How does a protein take hold of a surface made of exposed β-strand and the helices beside it? Such a site poses two chemical problems at once. Its backbone amides and carbonyls need hydrogen-bond partners to replace the water they give up, while its aliphatic and aromatic side chains offer greasy surface to cover. The target here is a VapC family toxin from a type II toxin-antitoxin system of Acidobacteriota, possibly one domain of the full protein, and the binder is a nanobody of 121 residues. All the structures and outcomes that follow are computed, and none has been measured in a laboratory.

Target sequence: MNLLIDTDVLSFTYKKDSRSTLYESYLKENFLIISFMTLAELNLWTLRNNWGEKRKNNLAEFLKDYLVIYADEKLCEIWAEIKSDAHRKGRPIETADAWVAAVALMFNIPLVTNNRKHFENVGNLQIISEA

Starting nanobody: QVQLQESGGGLVQAGGSLRLSCAASGTTSSILNTGWYRQAPGKEREFVAAINKKGNTLYADSVKGRFTISRDNAKNTVYLQMNSLKPEDTAVYYCAVSRKNRLGAGSYDYWGQGTQVTVSS

Predicted structure:
Amino acid sequence: MNLLIDTDVLSFTYKKDSRSTLYESYLKENFLIISFMTLAELNLWTLRNNWGEKRKNNLAEFLKDYLVIYADEKLCEIWAEIKSDAHRKGRPIETADAWVAAVALMFNIPLVTNNRKHFENVGNLQIISEA
Amino acid sequence: QVQLQESGGGLVQAGGSLRLSCAASGTTSSILNTGWYRQAPGKEREFVAAINKKGNTLYADSVKGRFTISRDNAKNTVYLQMNSLKPEDTAVYYCAVSRKNRLGAGSYDYWGQGTQVTVSS
């Protein structure tokens, strides 16, 4: 299966958080994909924690197993549709979450997240969560 | 330093098939992801399909079920089998490789020269 991995689940796996065991079967034998927004959040994390080159290189090696999707014109259109629909429903979605959802919708692939509530009102989005 | 050579384009009638090849040479062991893109006249280059070193594949919705990307590791070649071709598939098709496992404009390290596919009605 092709799976879009949210930042939280990726973080559990990288840190070997006990919650990572709930997602292990999804991550072991599937094509793992992340949004550019997840890459951006991870980069911010390394800066906020003052990581040295060795730690940053370890993360870079870990991320080679994940296909990173960058934004294009079509993704921007999907993002705008998600934000507009959420606003119309009175349930606005955070900007970063909307980018993640947009990638999942663009390729029609499931999103693996531990934050189901953040995404549950996005139309046509397939959610896998063990939360 | 990777060189890419596309081949297999041509003229075909609607409903027909073509197989494109992307042969890689040079430091090919560094390639993590190979993609096919296409550009029709007056349009932006768009994603078609991608394959990683493990053989996992990703497709644009417009080609799912009609196109198949595959690889032959012994030949360092990636193929795009295009079936049930439509006039809307008419474009120059490009292969591209990423050494960082990225998908998107500006993320590819090397591009081929392109091969023309023309689908007549």
């Amino acid at each position: 299966m092709n799976l879009l991995i949210d930042t939280d689940v990726l973080s559990f796996t990288y840190k070997k958080d006990s919650r990572s065991t709930l997602y292990e079967s999804y991550l072991k034998e599937n094509f793992l994909i992340i949004s550019f927004m997840t890459l951006a959040e991870l980069n911010l994390w390394t800066l906020r924690n003052n990581w040295g080159e060795k730690r940053k290189n370890n993360l870079a090696e870990f991320l080679k197993d994940y296909l990173v999707i960058y934004a294009d014109e079509k993704l921007c259109e999907i993002w705008a549709e998600i934000k507009s629909d959420a606003h119309r429903k009175g349930r606005p979605i955070e900007t970063a979450d909307a980018w993640v959802a947009a990638v999942a919708l663009m390729f029609n692939i499931p999103l693996v997240t531990n934050n189901r509530k953040h995404f549950e009102n996005v139309g046509n989005l397939q959610i896998i969560s063990e939360a | 330093q990777v060189q890419l050579q596309e081949s297999g384009g041509g003229l075909v009638q609607a409903g027909g098939s073509l197989r494109l090849s992307c042969a890689a040479s040079g430091t090919t062991s560094s390639i993590l992801n190979t993609g096919w893109y296409r550009q029709a006249p007056g349009k932006e280059r768009e994603f078609v399909a991608a394959i990683n070193k493990k053989g996992n594949t990703l497709y644009a919705d417009s080609v799912k079920g009609r196109f198949t990307i595959s690889r032959d590791n012994a030949k360092n070649t990636v193929y795009l089998q295009m079936n049930s071709l439509k006039p809307e598939d008419t474009a120059v098709y490009y292969c591209a490789v990423s050494r960082k496992n990225r998908l998107g404009a500006g993320s590819y390290d090397y591009w081929g020269q392109g091969t023309q596919v023309t689908v007549s009605s």

Numbering runs sequentially along each chain and follows no antibody scheme. In the starting model, the binder's CDR3 lies along the target strand from L67 to Y70, with binder N101 and L103 pairing backbone to backbone. Binder L58 in CDR2 and F47 in the framework meet target F107, and L32 in CDR1 rests against target K64. Each variant is built on and compared with the working design, the best one so far.

Is it true that N101L would leave binding to the target unaffected? No, predicted binding drops sharply, and the starting design stays. The asparagine in CDR3 hydrogen-bonds to the backbone of target K64 and Y66. Leucine keeps the main-chain pairing with target V68 and lies against D65, Y66 and L67, but its side chain cannot form hydrogen bonds. Covering that polar backbone with hydrocarbon probably costs more than the added contact returns.

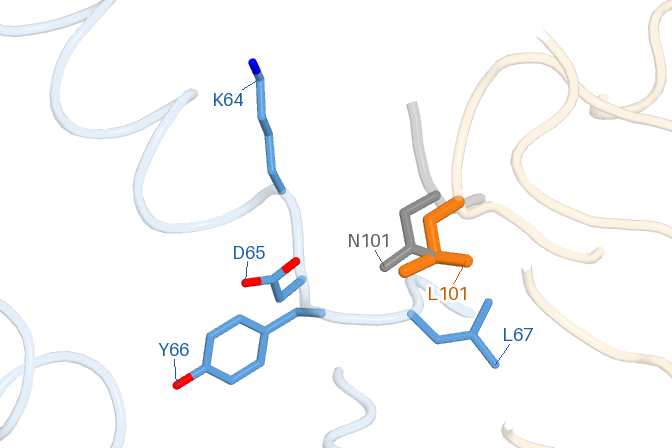
N101L beside target K64, D65, Y66 and L67, with the old side chain gray, the new one orange and the target's residues blue. The close-ups each come from a single predicted structure, whose polar contacts are dashed; the text follows the consensus of the predictions, so the two can differ.

Is binding enhanced by the L103F variant? No, it is predicted to be greatly diminished. This CDR3 leucine sits against target L67 and I69 while its backbone pairs with V68 and Y70. Phenylalanine keeps all of that and also reaches target F107, but the binder shifts its pose. The likely reading is that the ring is too bulky to fit without displacing its surroundings.

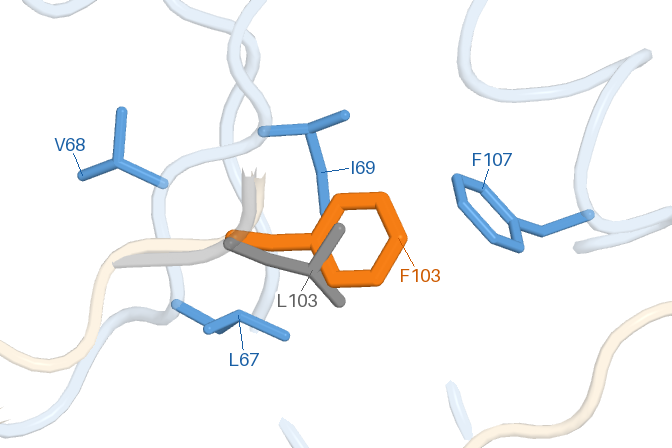
L103F with target L67, V68, I69 and F107.

Is the S107V variant a weaker or stronger partner for the target? Stronger, the model suggests, and it becomes the working design. Serine and valine at this CDR3 position both touch target Y70. The partner is unchanged, so the gain plausibly comes from offering the aromatic ring a branched, nonpolar side chain in place of a small hydroxyl.

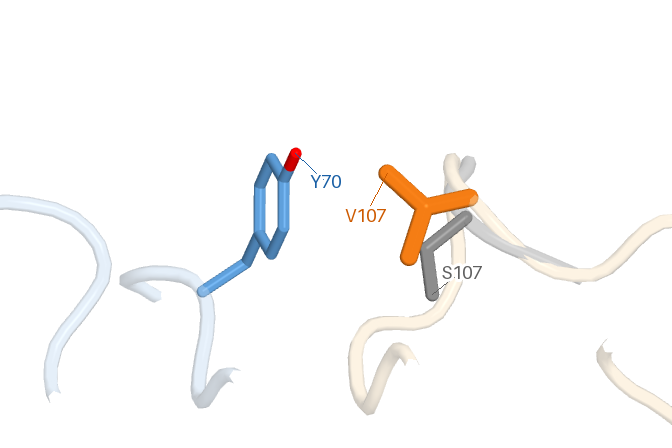
S107V with target Y70.

Does the variant combining L32A and V107S gain or lose affinity? It loses predicted affinity. Alanine in CDR1 gives up the leucine's contact with target K64, and binder N101 no longer leans on target Y66. Serine still touches target Y70, but it undoes the previous improvement. That reversal could account for the loss, so the cost of the alanine remains unknown.

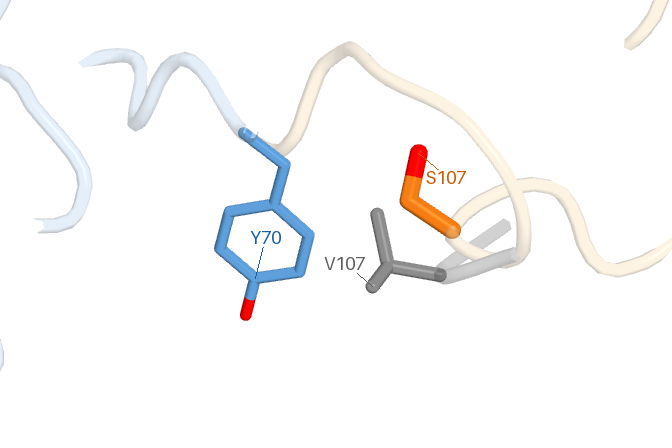
V107S with target Y70.

Would L32R together with V107S leave binding unaffected? No, computed binding falls. Arginine hydrogen-bonds to the backbone of target K64 and forms a salt bridge with D65, while serine again replaces valine against Y70. The new polar contacts look attractive, yet they do not make up for the exchange, perhaps because water competes well for charges at a surface. The working design keeps L32 and V107.

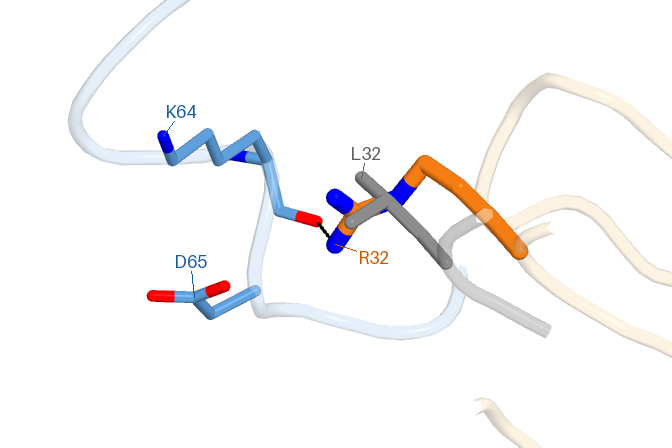
L32R with target K64 and D65.

Is binding enhanced by pairing L32T with N101T? No, it is diminished in the prediction. T32 touches target K64 and hydrogen-bonds to its backbone, but T101 abandons the asparagine's hydrogen bonds, including the pairing with target V68, and rests on L63. The pose moves, bringing new contacts with target F31, L67 and E73 while binder R102 comes off V68 and L103 off L67. The CDR3 seems to have been unseated, though this variant cannot divide the blame between its substitutions.

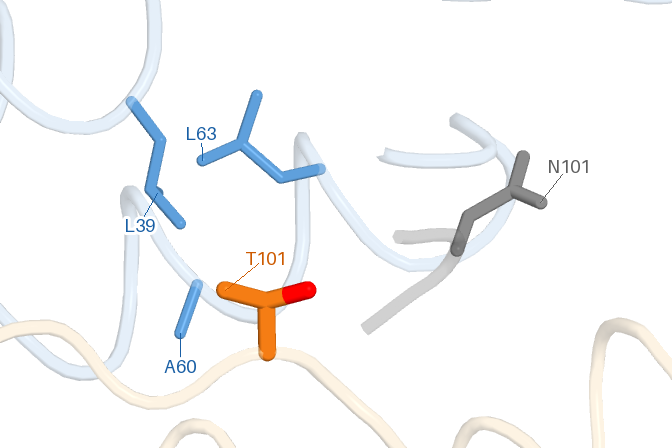
N101T with target L39, A60 and L63, the old binder laid onto the new pose.

Is the variant with N33R and R99Q a weaker or stronger partner? Much weaker, by prediction. Before the change, N33 in CDR1 only grazes target L67, and R99 in CDR3 only grazes target K64. Afterward the model cannot place the binder reliably, so there are no new contacts to read. Such faint starting contacts do not explain the loss, and neither substitution can be singled out.

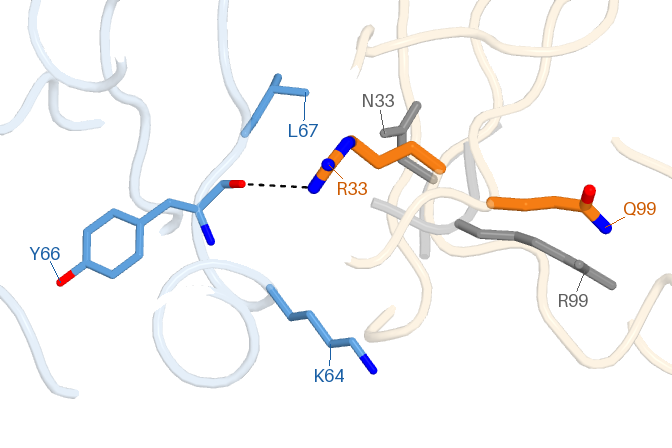
N33R and R99Q with target K64, Y66 and L67.

Does the R99K variant gain or lose affinity? Neither; predicted affinity is about the same, and the working design retains arginine. Lysine preserves the positive charge and drops the fleeting contact with target K64, which suggests that this contact contributes little.

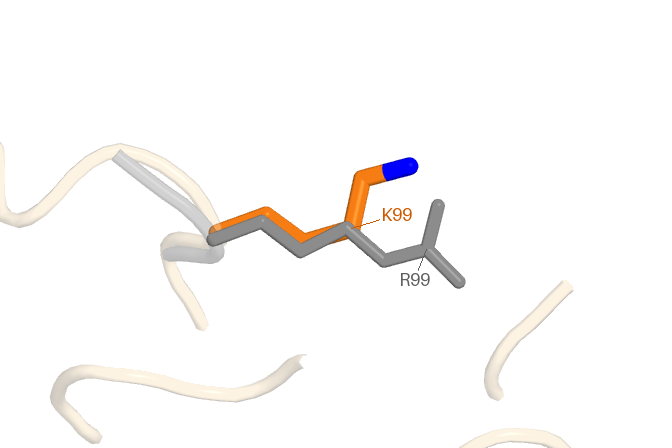
R99K, with no target residue close enough to be drawn.

Is it true that N101T alone would leave binding unaffected? No, modelled binding drops steeply. This time threonine keeps the pairing with target V68 and a hydrogen bond to the backbone of Y66. However, it only touches target K64, with no hydrogen bond, and it loses the side-chain contact with L67. Leucine also lacked the bond to K64, so asparagine's reach and amide group both seem to matter. The contacts do not explain why the loss was milder alongside L32T.

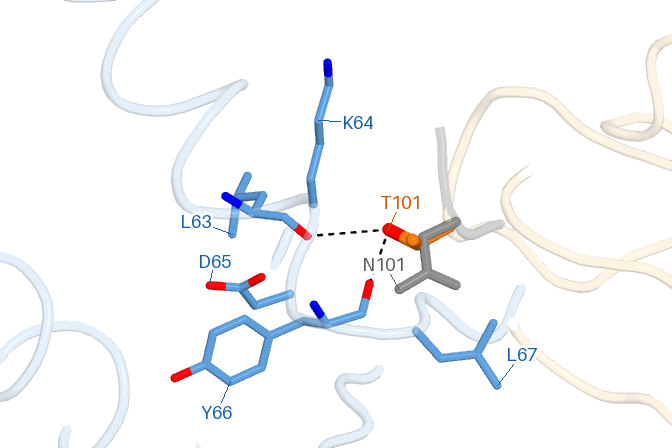
N101T with target L63, K64, D65, Y66 and L67.

Is binding enhanced by combining L58G and L103R? No, it is predicted to be severely diminished, and no trustworthy pose emerges. Binder L58 had covered target I33 and F107, and L103 had covered L67 and I69. Glycine removes one side chain, and arginine brings a charge to the other's nonpolar surroundings. Either could plausibly spoil this hydrophobic patch, but their effects cannot be separated here.

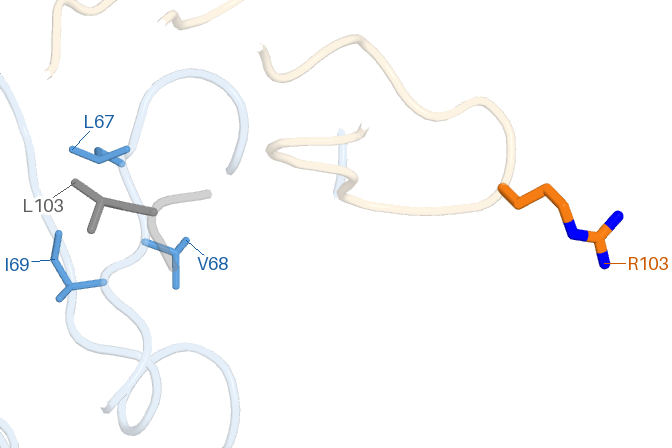
L103R with target L67, V68 and I69, the variant laid onto the earlier design's pose.

Is the Y108M variant a weaker or stronger partner? Stronger, according to the model, and it is carried forward with V107. Neither tyrosine nor methionine at this CDR3 position makes lasting contact with the target. Elsewhere, framework D61 gains a backbone pairing with target M106, and it touches and hydrogen-bonds to target N108. Meanwhile binder N101 eases off target Y66, and R102 off V68. The benefit appears indirect, perhaps through a small change in how the loop settles.

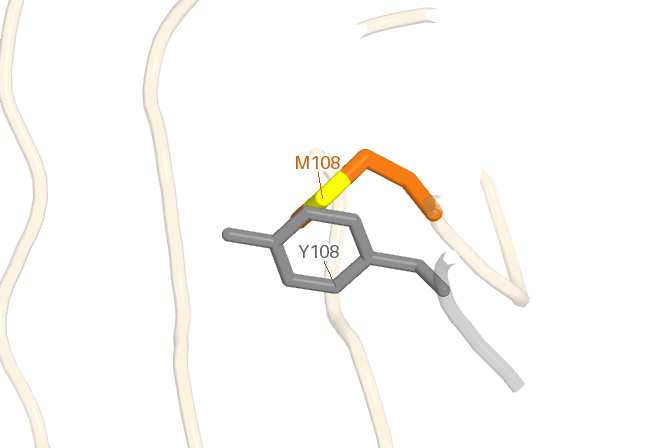
Y108M, with no target residue close enough to be drawn.

Does the L58F variant gain or lose affinity? It loses a great deal of predicted affinity. Leucine touches target I33 and F107, and phenylalanine extends this to N2, F31 and L67. Yet binder L103 loses its contact with L67, and D61 loses its hold on target N108. As at position 103, a larger ring seems to buy extra contact by disturbing a fit that already works.

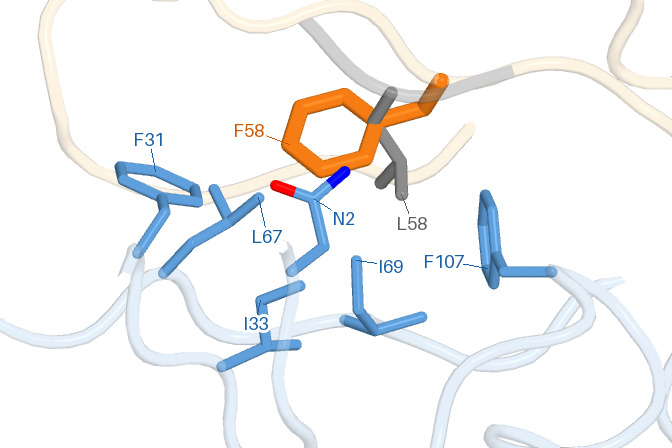
L58F with target N2, F31, I33, L67, I69 and F107.

Would T57N leave binding unaffected? Yes, essentially unaffected in the prediction, so threonine stays. This CDR2 residue hydrogen-bonds to target N2 through its backbone, and asparagine does the same. A bond made by the main chain can be expected to tolerate a change of side chain.

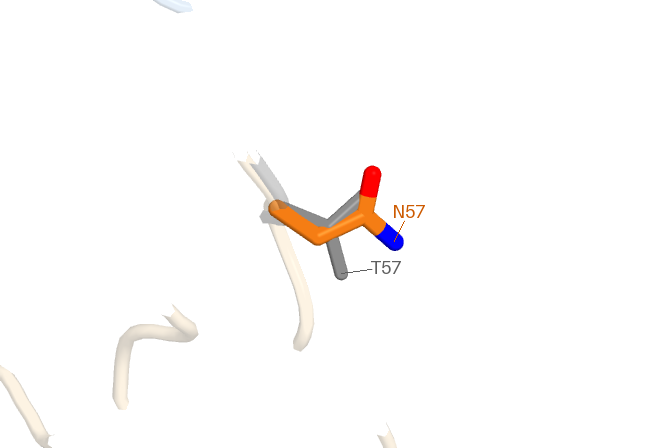
T57N, with no target residue close enough to be drawn.

Is binding enhanced by the Y59L variant? No, computed binding is essentially unaltered, and the substitution is not kept. Tyrosine and leucine at this CDR2 position both merely brush target F107, so there is probably little to gain or lose in the swap.

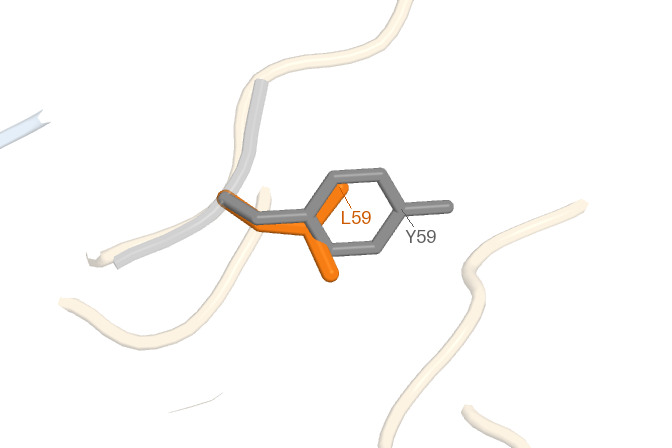
Y59L, with no target residue close enough to be drawn.

Is the variant with L58F and N101Y a weaker or stronger partner? Far weaker, the model indicates. F58 again spreads to target N2 and L67. Y101 lies along target D65, Y66 and L67 and keeps the V68 pairing, but lacks the asparagine's bonds to the K64 and Y66 backbone. Binder D61 lets go of target M106 and N108, while binder K54 gains a salt bridge to D65 and N56 a hydrogen bond to N2. Since L58F alone already causes a large loss, the tyrosine's share is uncertain.

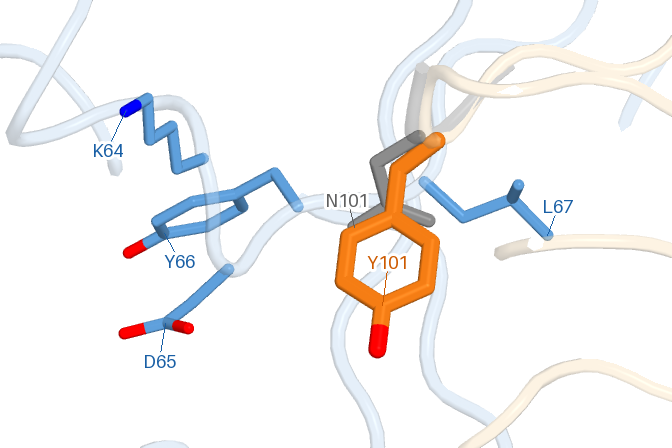
N101Y with target K64, D65, Y66 and L67.

Does the variant combining N33W and T57W gain or lose affinity? It gains predicted affinity and becomes the working design. Where N33 only skimmed target L67, the tryptophan settles against both L67 and F31, a good chemical match for a broad nonpolar ring. W57 keeps the same backbone bond to target N2. The new contacts point toward W33 as the source of the gain, but neither substitution is tested alone.

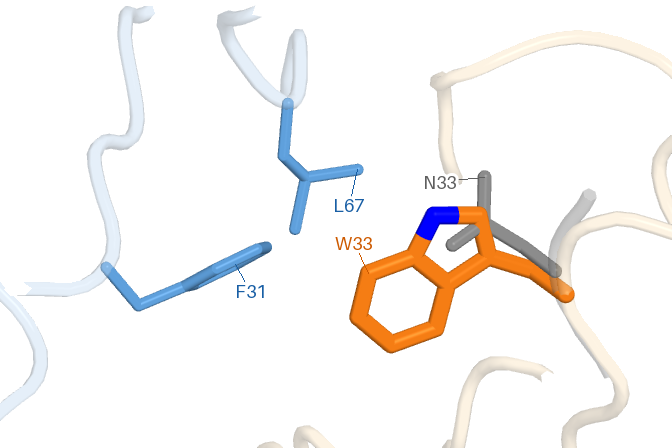
N33W with target F31 and L67.

That variant is the best design overall. It carries N33W, T57W, S107V and Y108M, has a confidently modelled interface, and is predicted to bind far better than the starting nanobody.

Final nanobody: QVQLQESGGGLVQAGGSLRLSCAASGTTSSILWTGWYRQAPGKEREFVAAINKKGNWLYADSVKGRFTISRDNAKNTVYLQMNSLKPEDTAVYYCAVSRKNRLGAGVMDYWGQGTQVTVSS

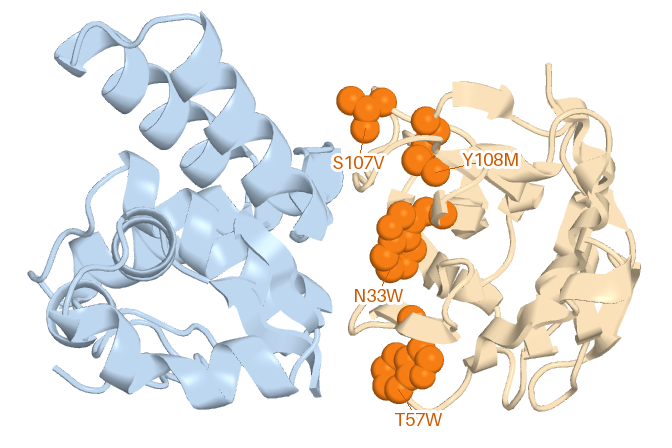
The whole final complex, with the target pale blue, the binder pale orange and the side chains that differ from the start as orange spheres.

What, then, does this target want from a binder? The predictions favor a CDR3 that pairs its backbone with target V68 and Y70, with asparagine at binder position 101 to bond to the backbone of target K64 and Y66. They favor leucines at binder positions 58 and 103 for the hydrophobic patch around target L67, I69 and F107, and valine over serine at binder position 107 against target Y70. Tryptophan at 33, introduced together with tryptophan at 57, covers target F31 and L67. Methionine at binder position 108 seems to help indirectly, with framework D61 then engaging target M106 and N108. Positions 57, 59 and 99 tolerate the single substitutions tried there.

The predictions argue against replacing N101, putting phenylalanine at 58 or 103, or exchanging both leucines for glycine and arginine. They also give no reason to count on a new salt bridge to target D65. Extra contact looks most promising where it covers nonpolar surface while leaving the backbone pairing and the two leucines in place.